Researcher: A loop phenylalanine on the target, an Acinetobacter DNA-binding protein, touches several side chains of this minibinder.

Target: MPEFVVTIDADSAPQIVLGQKLFGGTVTALKLEKRKLVSVAELVAKYGFSDETIRTKLAAINQGSNGKHMYDPDAADELLRKQQRRRGPKRIN

Starting binder: DNWRLSIELDTPYGRYEIAYARNADGSFAIYIYRIDKDGNKRLKEAYKYDAKEKTARFRFRYDQ

Folding the sequences together gives this model.
């Protein structure tokens, strides 16, 4: 299996174009967007998991610092969505 | 404002997305997703770097 060790200069914008060959593949789409990171509280409200559960499940993608937990919403949705496969949990009464 | 640059790769080993997400404070992250035949993304790898780091180093290995 091919494996690549990649180093990116953090002070420069990456220069990537459609059709470029990277990592043995071809770039077929390119998207730049402004994104708001989401907080633990927003994820609790959206998914119904506890604060502790959110922080535990998303520890690897936490982009916050100084005790502040912030997450990319797409990455968080992917990881939390697997826990929803039997959602609509039934309320007993 | 935070921003995210995403690329999609079509490779002999499958479809992947690599995202470079930069925060306003200068911290950033690299996310690597595998994309299945239905277009669903599965997070494969995540790396984060604080604002003082000058380079990002990560591994990219295809699934079998």
């Amino acid at each position: 299996m091919p494996e690549f060790v990649v180093t990116i200069d953090a002070d420069s914008a990456p220069q990537i174009v459609l059709g470029q060959k990277l990592f043995g593949g071809t770039v077929t789409a390119l998207k730049l967007e402004k994104r708001k990171l989401v907080s633990v509280a927003e994820l609790v409200a959206k998914y119904g998991f506890s604060d502790e559960t959110i922080r535990t499940k998303l520890a690897a993608i936490n982009q916050g610092s100084n005790g502040k937990h912030m997450y990319d919403p797409d990455a968080a949705d992917e990881l939390l969505r697997k826990q929803q496969r039997r959602r609509g949990p039934k309320r007993i009464n | 404002d935070n921003w995210r640059l995403s690329i999609e790769l079509d490779t002999p080993y499958g479809r992947y997305e690599i995202a470079y997400a930069r925060n306003a404070d200068g911290s950033f992250a690299i996310y690597i997703y595998r994309i299945d035949k239905d277009g669903n993304k599965r997070l494969k790898e995540a790396y984060k770097y604080d604002a003082k780091e000058k380079t990002a180093r990560f591994r990219f290995r295809y699934d079998q």

Modeller: Every structure and outcome here is computed, and none is confirmed by measurement.

Researcher: Binder Y20 touches target P14, and binder F60 touches target F4 and that loop residue, F23. Does predicted binding rise after Y20F+F60I?

Modeller: Yes, it rises, making this the running best. F20 adds target I8, while I60 keeps against F23. Losing the hydroxyl may suit the nonpolar patch, though neither mutation is isolated.

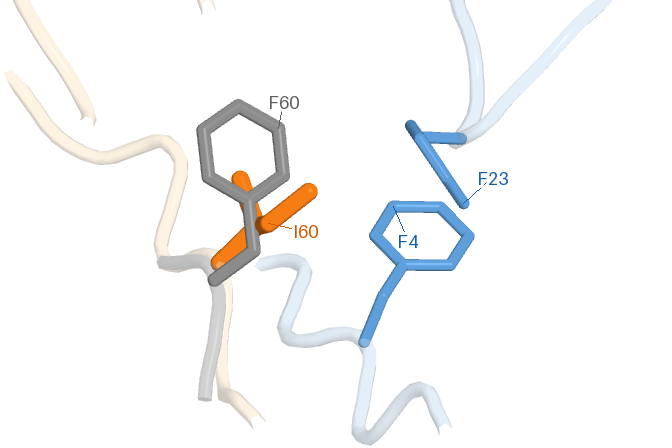
F60I beside target F4 and F23, with the old side chain gray, the new orange and target residues blue. In every panel, a dashed line is a polar contact in that particular model; the text follows the consensus of the predictions, so the two can differ.

Researcher: Binder A29 grazes target Q63, and binder F58 rests on target V6 and I8. Assuming A29R+F58M, is binding predicted to drop?

Modeller: Yes, it is. R29 gains contact with target I61 and N62, but M58 trades I8 for F23, perhaps covering the strand less well.

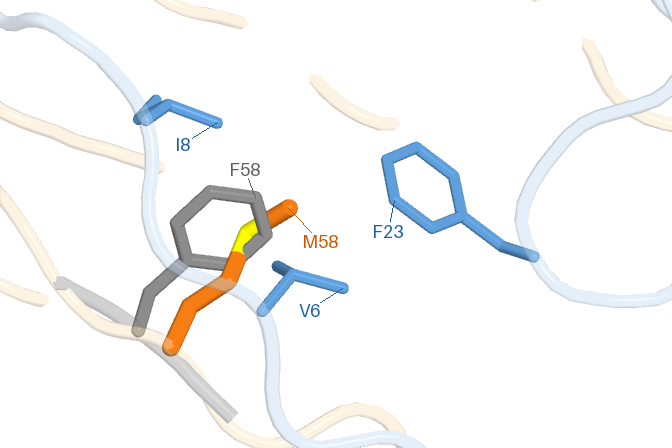
F58M beside target V6, I8 and F23.

Researcher: Characterise F20Y+I60R, at positions touching target I8, P14 and F23.

Modeller: Greatly impaired predicted binding, with no reliable pose. The starting design accommodates Y20, so a charge beside F23 is the likelier cause.

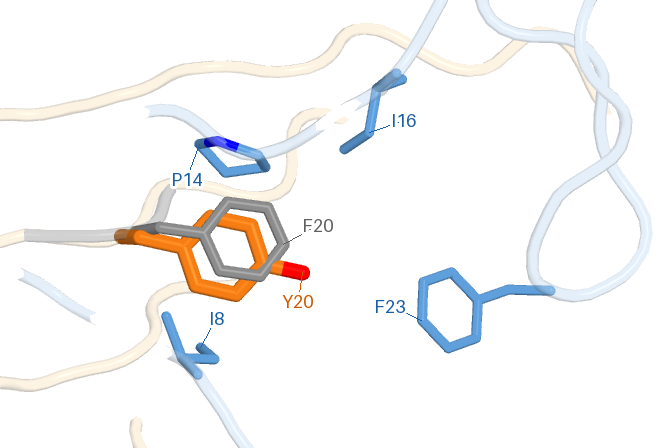
F20Y beside target I8, P14, I16 and F23.

Researcher: Binder E8 pairs with the backbone of target T28 and A29. Does predicted binding rise after E8Q?

Modeller: No, it stays about flat, and E8 remains. Glutamine keeps the same backbone bonds, suggesting the charge matters little.

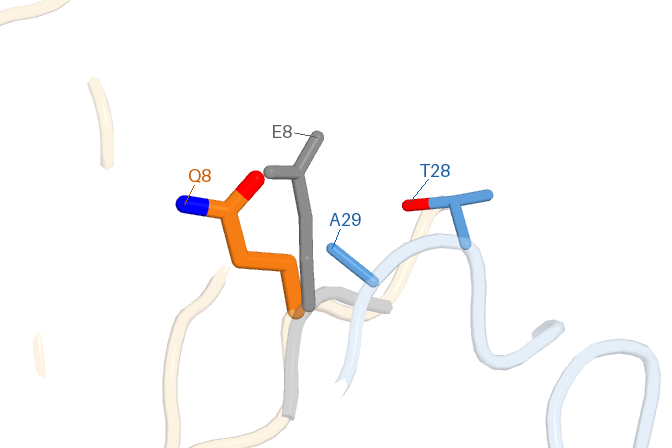
E8Q beside target T28 and A29.

Researcher: Assume F20E+I60F, again changing the partners of target I8, P14 and F23. Is binding predicted to drop?

Modeller: Yes, it drops. F60 regains its packing with target F4, but E20 only brushes I8. A carboxylate probably suits that nonpolar patch poorly.

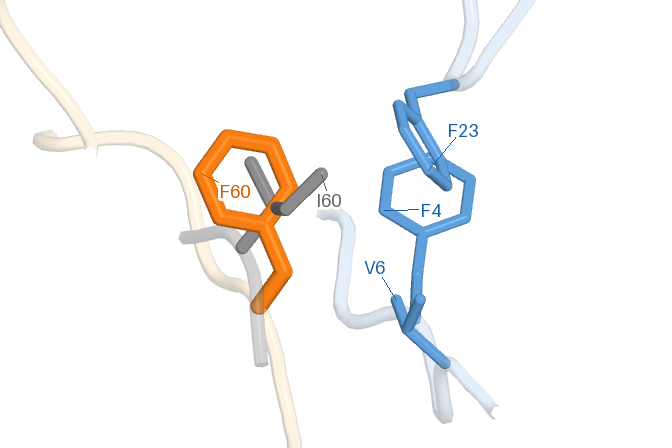
I60F beside target F4, V6 and F23.

Researcher: Characterise S6G+L43F+R57G+F58I. In order, the old residues contact target K31; E78 and L79; V5; and V6 and I8.

Modeller: Impaired predicted binding. G6 keeps its backbone bond, but F43 loses the bond to E78, G57 scarcely reaches V5, and I58 loses I8 and its backbone pairing with V6. Any could contribute.

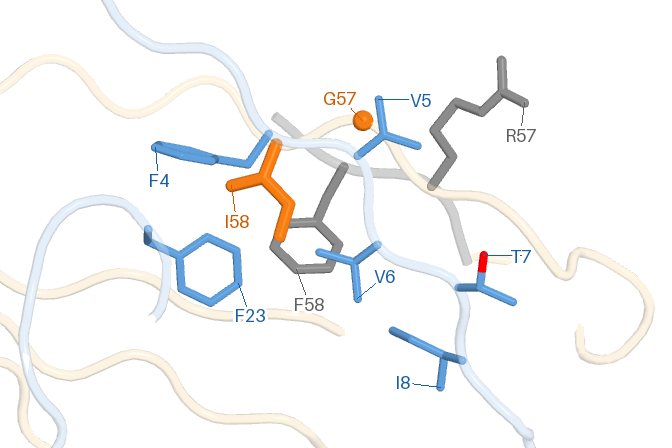
F58I and R57G beside target V5, V6, I8 and F23.

Researcher: Does predicted binding rise after F58I alone, replacing the ring on target V6 and I8?

Modeller: No, it falls. I58 reaches target F23 but again loses I8 and the V6 backbone bond. Phenylalanine's reach seems to matter beyond simple hydrophobicity.

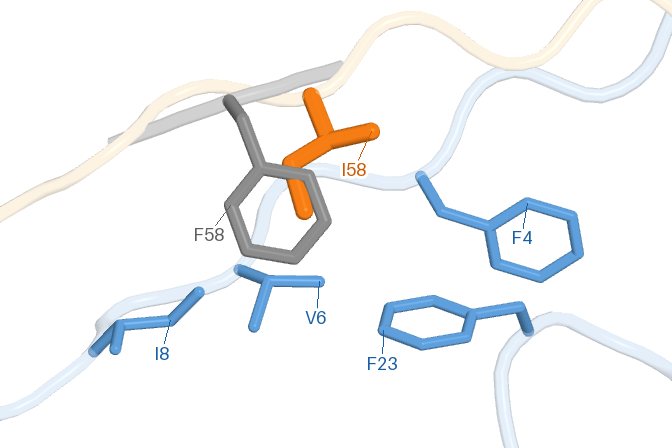
F58I beside target F4, V6, I8 and F23.

Researcher: Binder L5 lies against target P14, L30 and L32, while binder T55 skims target T7, I8 and A10. Is binding predicted to drop with L5I+T55S?

Modeller: Yes. S55 stays peripheral, while I5 exchanges L30 for target A13. Branching nearer the backbone may fit less well here.

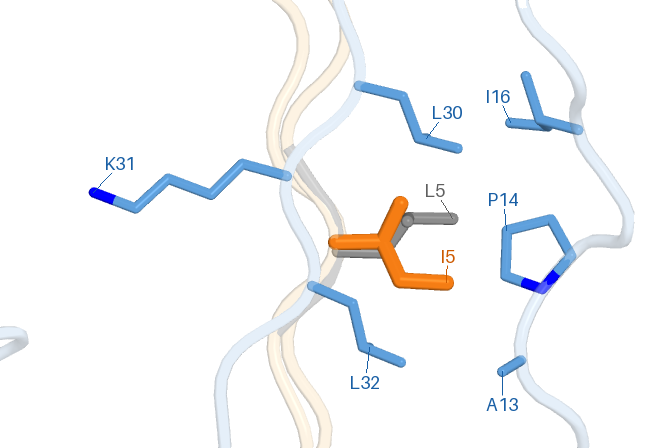
L5I beside target A13, P14, L30 and L32.

Researcher: Binder R4 forms salt bridges with target D72 and D74, and binder F58 covers target V6 and I8. Characterise R4N+F58W.

Modeller: Severely impaired predicted binding, without a trustworthy complex. Asparagine cannot form those salt bridges, and tryptophan may be too bulky.

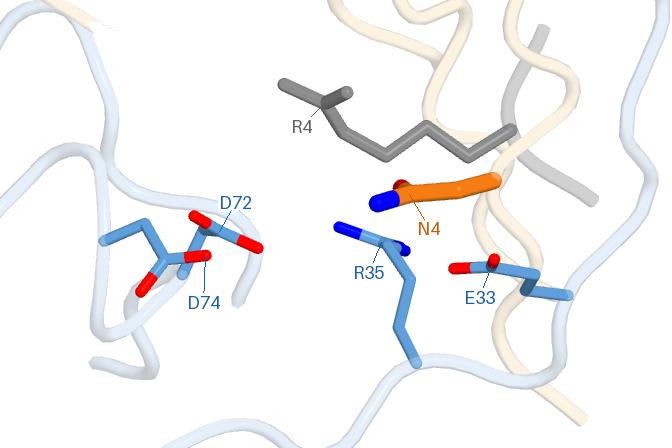
R4N beside target E33, R35, D72 and D74.

Researcher: Binder Y13, in a loop, leans on target P2. Does predicted binding rise after Y13E?

Modeller: No, it falls. E13 makes no lasting contact, and binder F20 loses target I8 and P14. The ring against proline may help seat the binder.

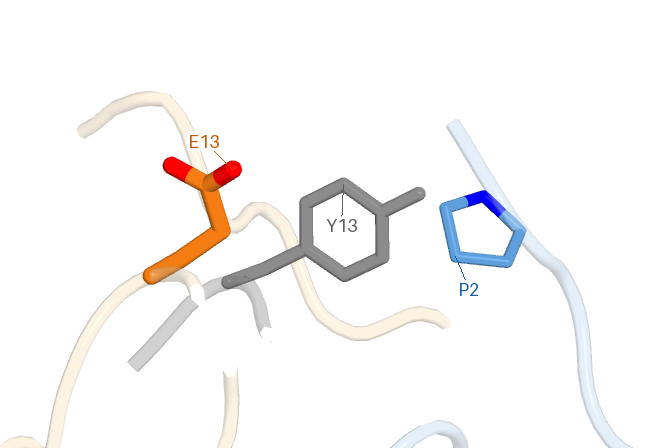
Y13E beside target P2.

Researcher: Binder W3 touches target S12, A13, P14 and L32, and binder F28 touches target I8 and A10. Assuming W3Y+F28S, is binding predicted to drop?

Modeller: No, it's predicted to rise, and both mutations carry forward. Y3 keeps L32 and hydrogen-bonds to A13's backbone, while S28's backbone bonds to target Q63. The smaller residues may settle more easily, but their effects cannot be separated.

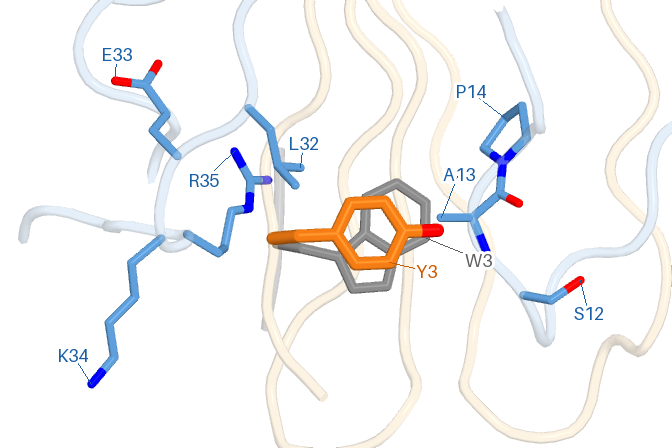
W3Y beside target S12, A13, P14 and L32.

Researcher: Characterise N2T+R4K+L5K+R59K. In order, the old residues contact target K34 and R35; D72 and D74; P14 and L32; and E3 and V5.

Modeller: Greatly impaired predicted binding, with no dependable placement. K5 would put charge in a nonpolar patch, and the other lysines may not reproduce arginine's salt bridges.

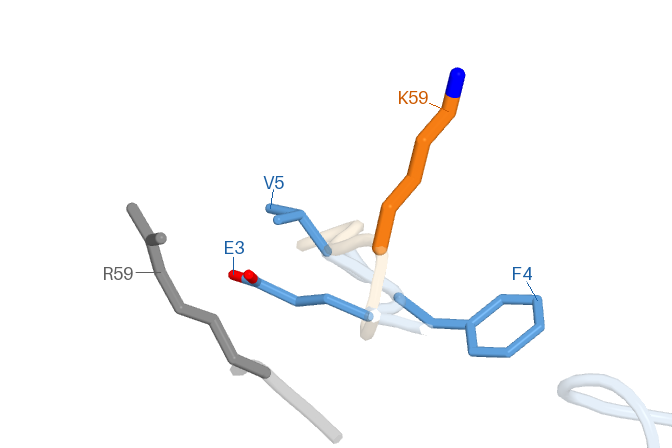
R59K, laid onto the earlier design's pose, beside target E3, F4 and V5.

Researcher: Binder L9 meets target F23 and V27, and binder F20 meets target I8, P14 and I16. Does predicted binding rise after L9F+F20E?

Modeller: No, it falls sharply, leaving the pose uncertain. Both variants with E20 suffer, plausibly from burying a charge, and F9 may add crowding.

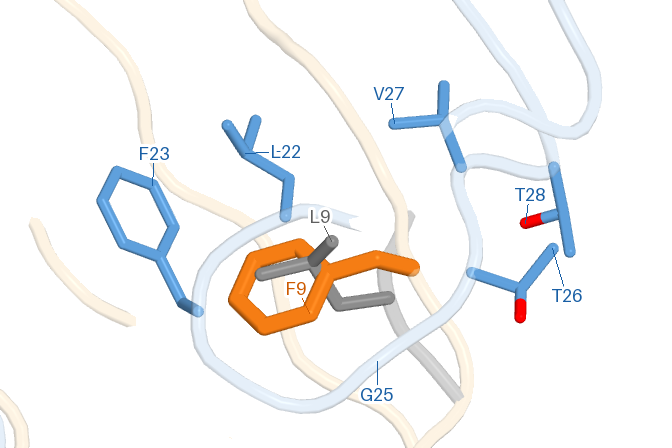
L9F beside target L22, F23 and V27.

Researcher: Assume N2D+I7V+N40R+A56M. Binder N2 touches target K34 and R35, and binder I7 touches target I16, V27 and L30. Binder N40 has no stable partner, and A56 pairs with target I8's backbone. Is binding predicted to drop?

Modeller: No, it's predicted to rise, giving a new running best. D2 keeps R35, V7 keeps all its partners, and R40 only grazes target E78 and K82. M56 adds packing against target I8 and A10, a plausible but unisolated benefit.

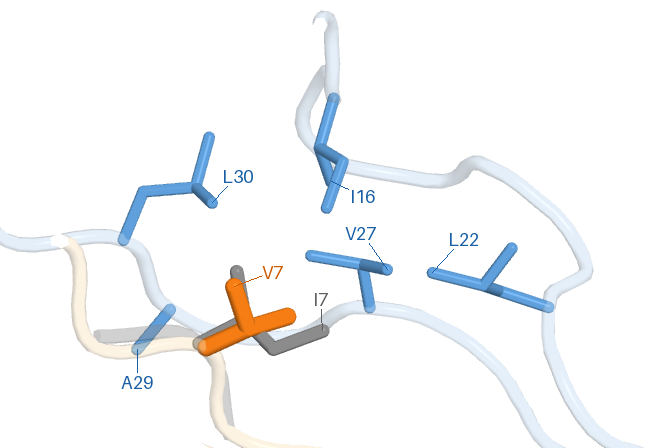
I7V beside target I16, V27 and L30.

Researcher: Characterise D1S, at a binder terminus with no persistent target contact.

Modeller: Improved predicted binding, so it is kept. S1 has no steady partner either, so contacts don't explain the gain.

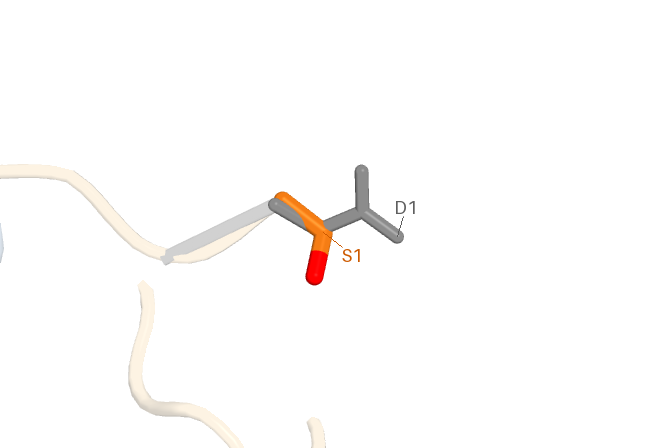
D1S, with no target residue close enough to draw.

Researcher: Binder Y3 sits against target A13, P14 and L32, and binder T11 against target G25. Does predicted binding rise after Y3W+T11S?

Modeller: No, it falls steeply. W3 gains target S12 but loses P14 and L32, S11 hardly reaches G25, and binder R4 loses its bridge to target D72. Earlier designs accommodate W3, so S11 or the changed surroundings may share responsibility.

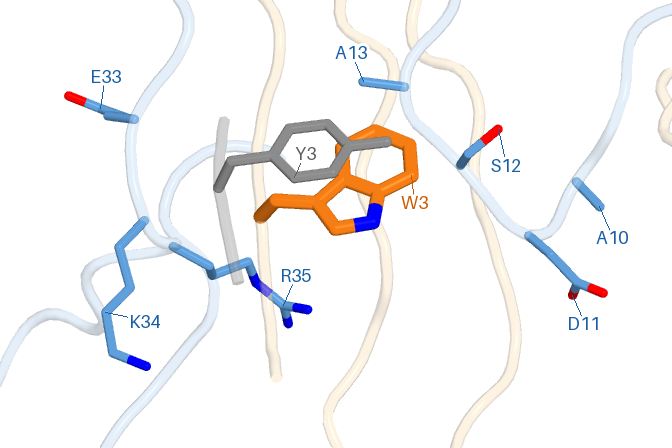
Y3W beside target S12, A13 and K34.

Researcher: Which design is best overall?

Modeller: The variant that adds D1S, with predicted binding far better than the start and a confidently modelled interface. It also carries N2D+W3Y+I7V+Y20F+F28S+N40R+A56M+F60I.

Final binder: SDYRLSVELDTPYGRYEIAFARNADGSSAIYIYRIDKDGRKRLKEAYKYDAKEKTMRFRIRYDQ

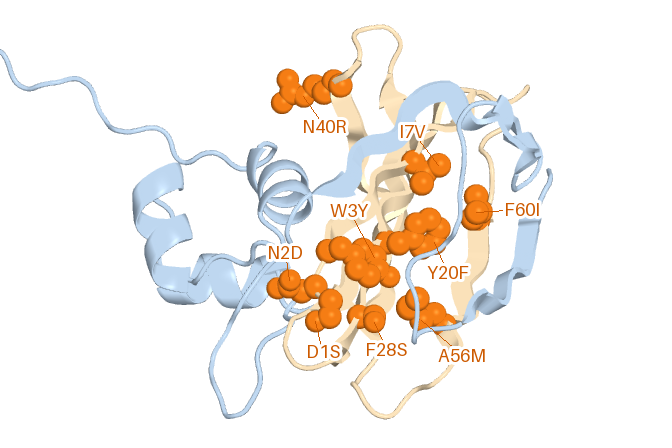
The final complex, with the target pale blue, the binder pale orange and side chains that differ from the start as orange spheres.

Researcher: What does this target want from a binder?

Modeller: The predictions favor two binder strands paired with the target's backbone, positions 4 to 10 along target T26 to E33, and 56 to 60 along target F4 to I8. Nonpolar binder side chains cover the neighbouring surface: leucine at 5 and 9, phenylalanine at 20 and 58, and the aliphatic V7, M56 and I60. Binder tyrosines at 3 and 13 meet target prolines, while arginines at 4 and 59 meet target acids.

They disfavor charge at binder positions 5, 13, 20 and 60, and replacing F58 or R4. Single mutations support keeping Y13 and F58 and choosing serine at 1; the other preferences are inferred from combined changes.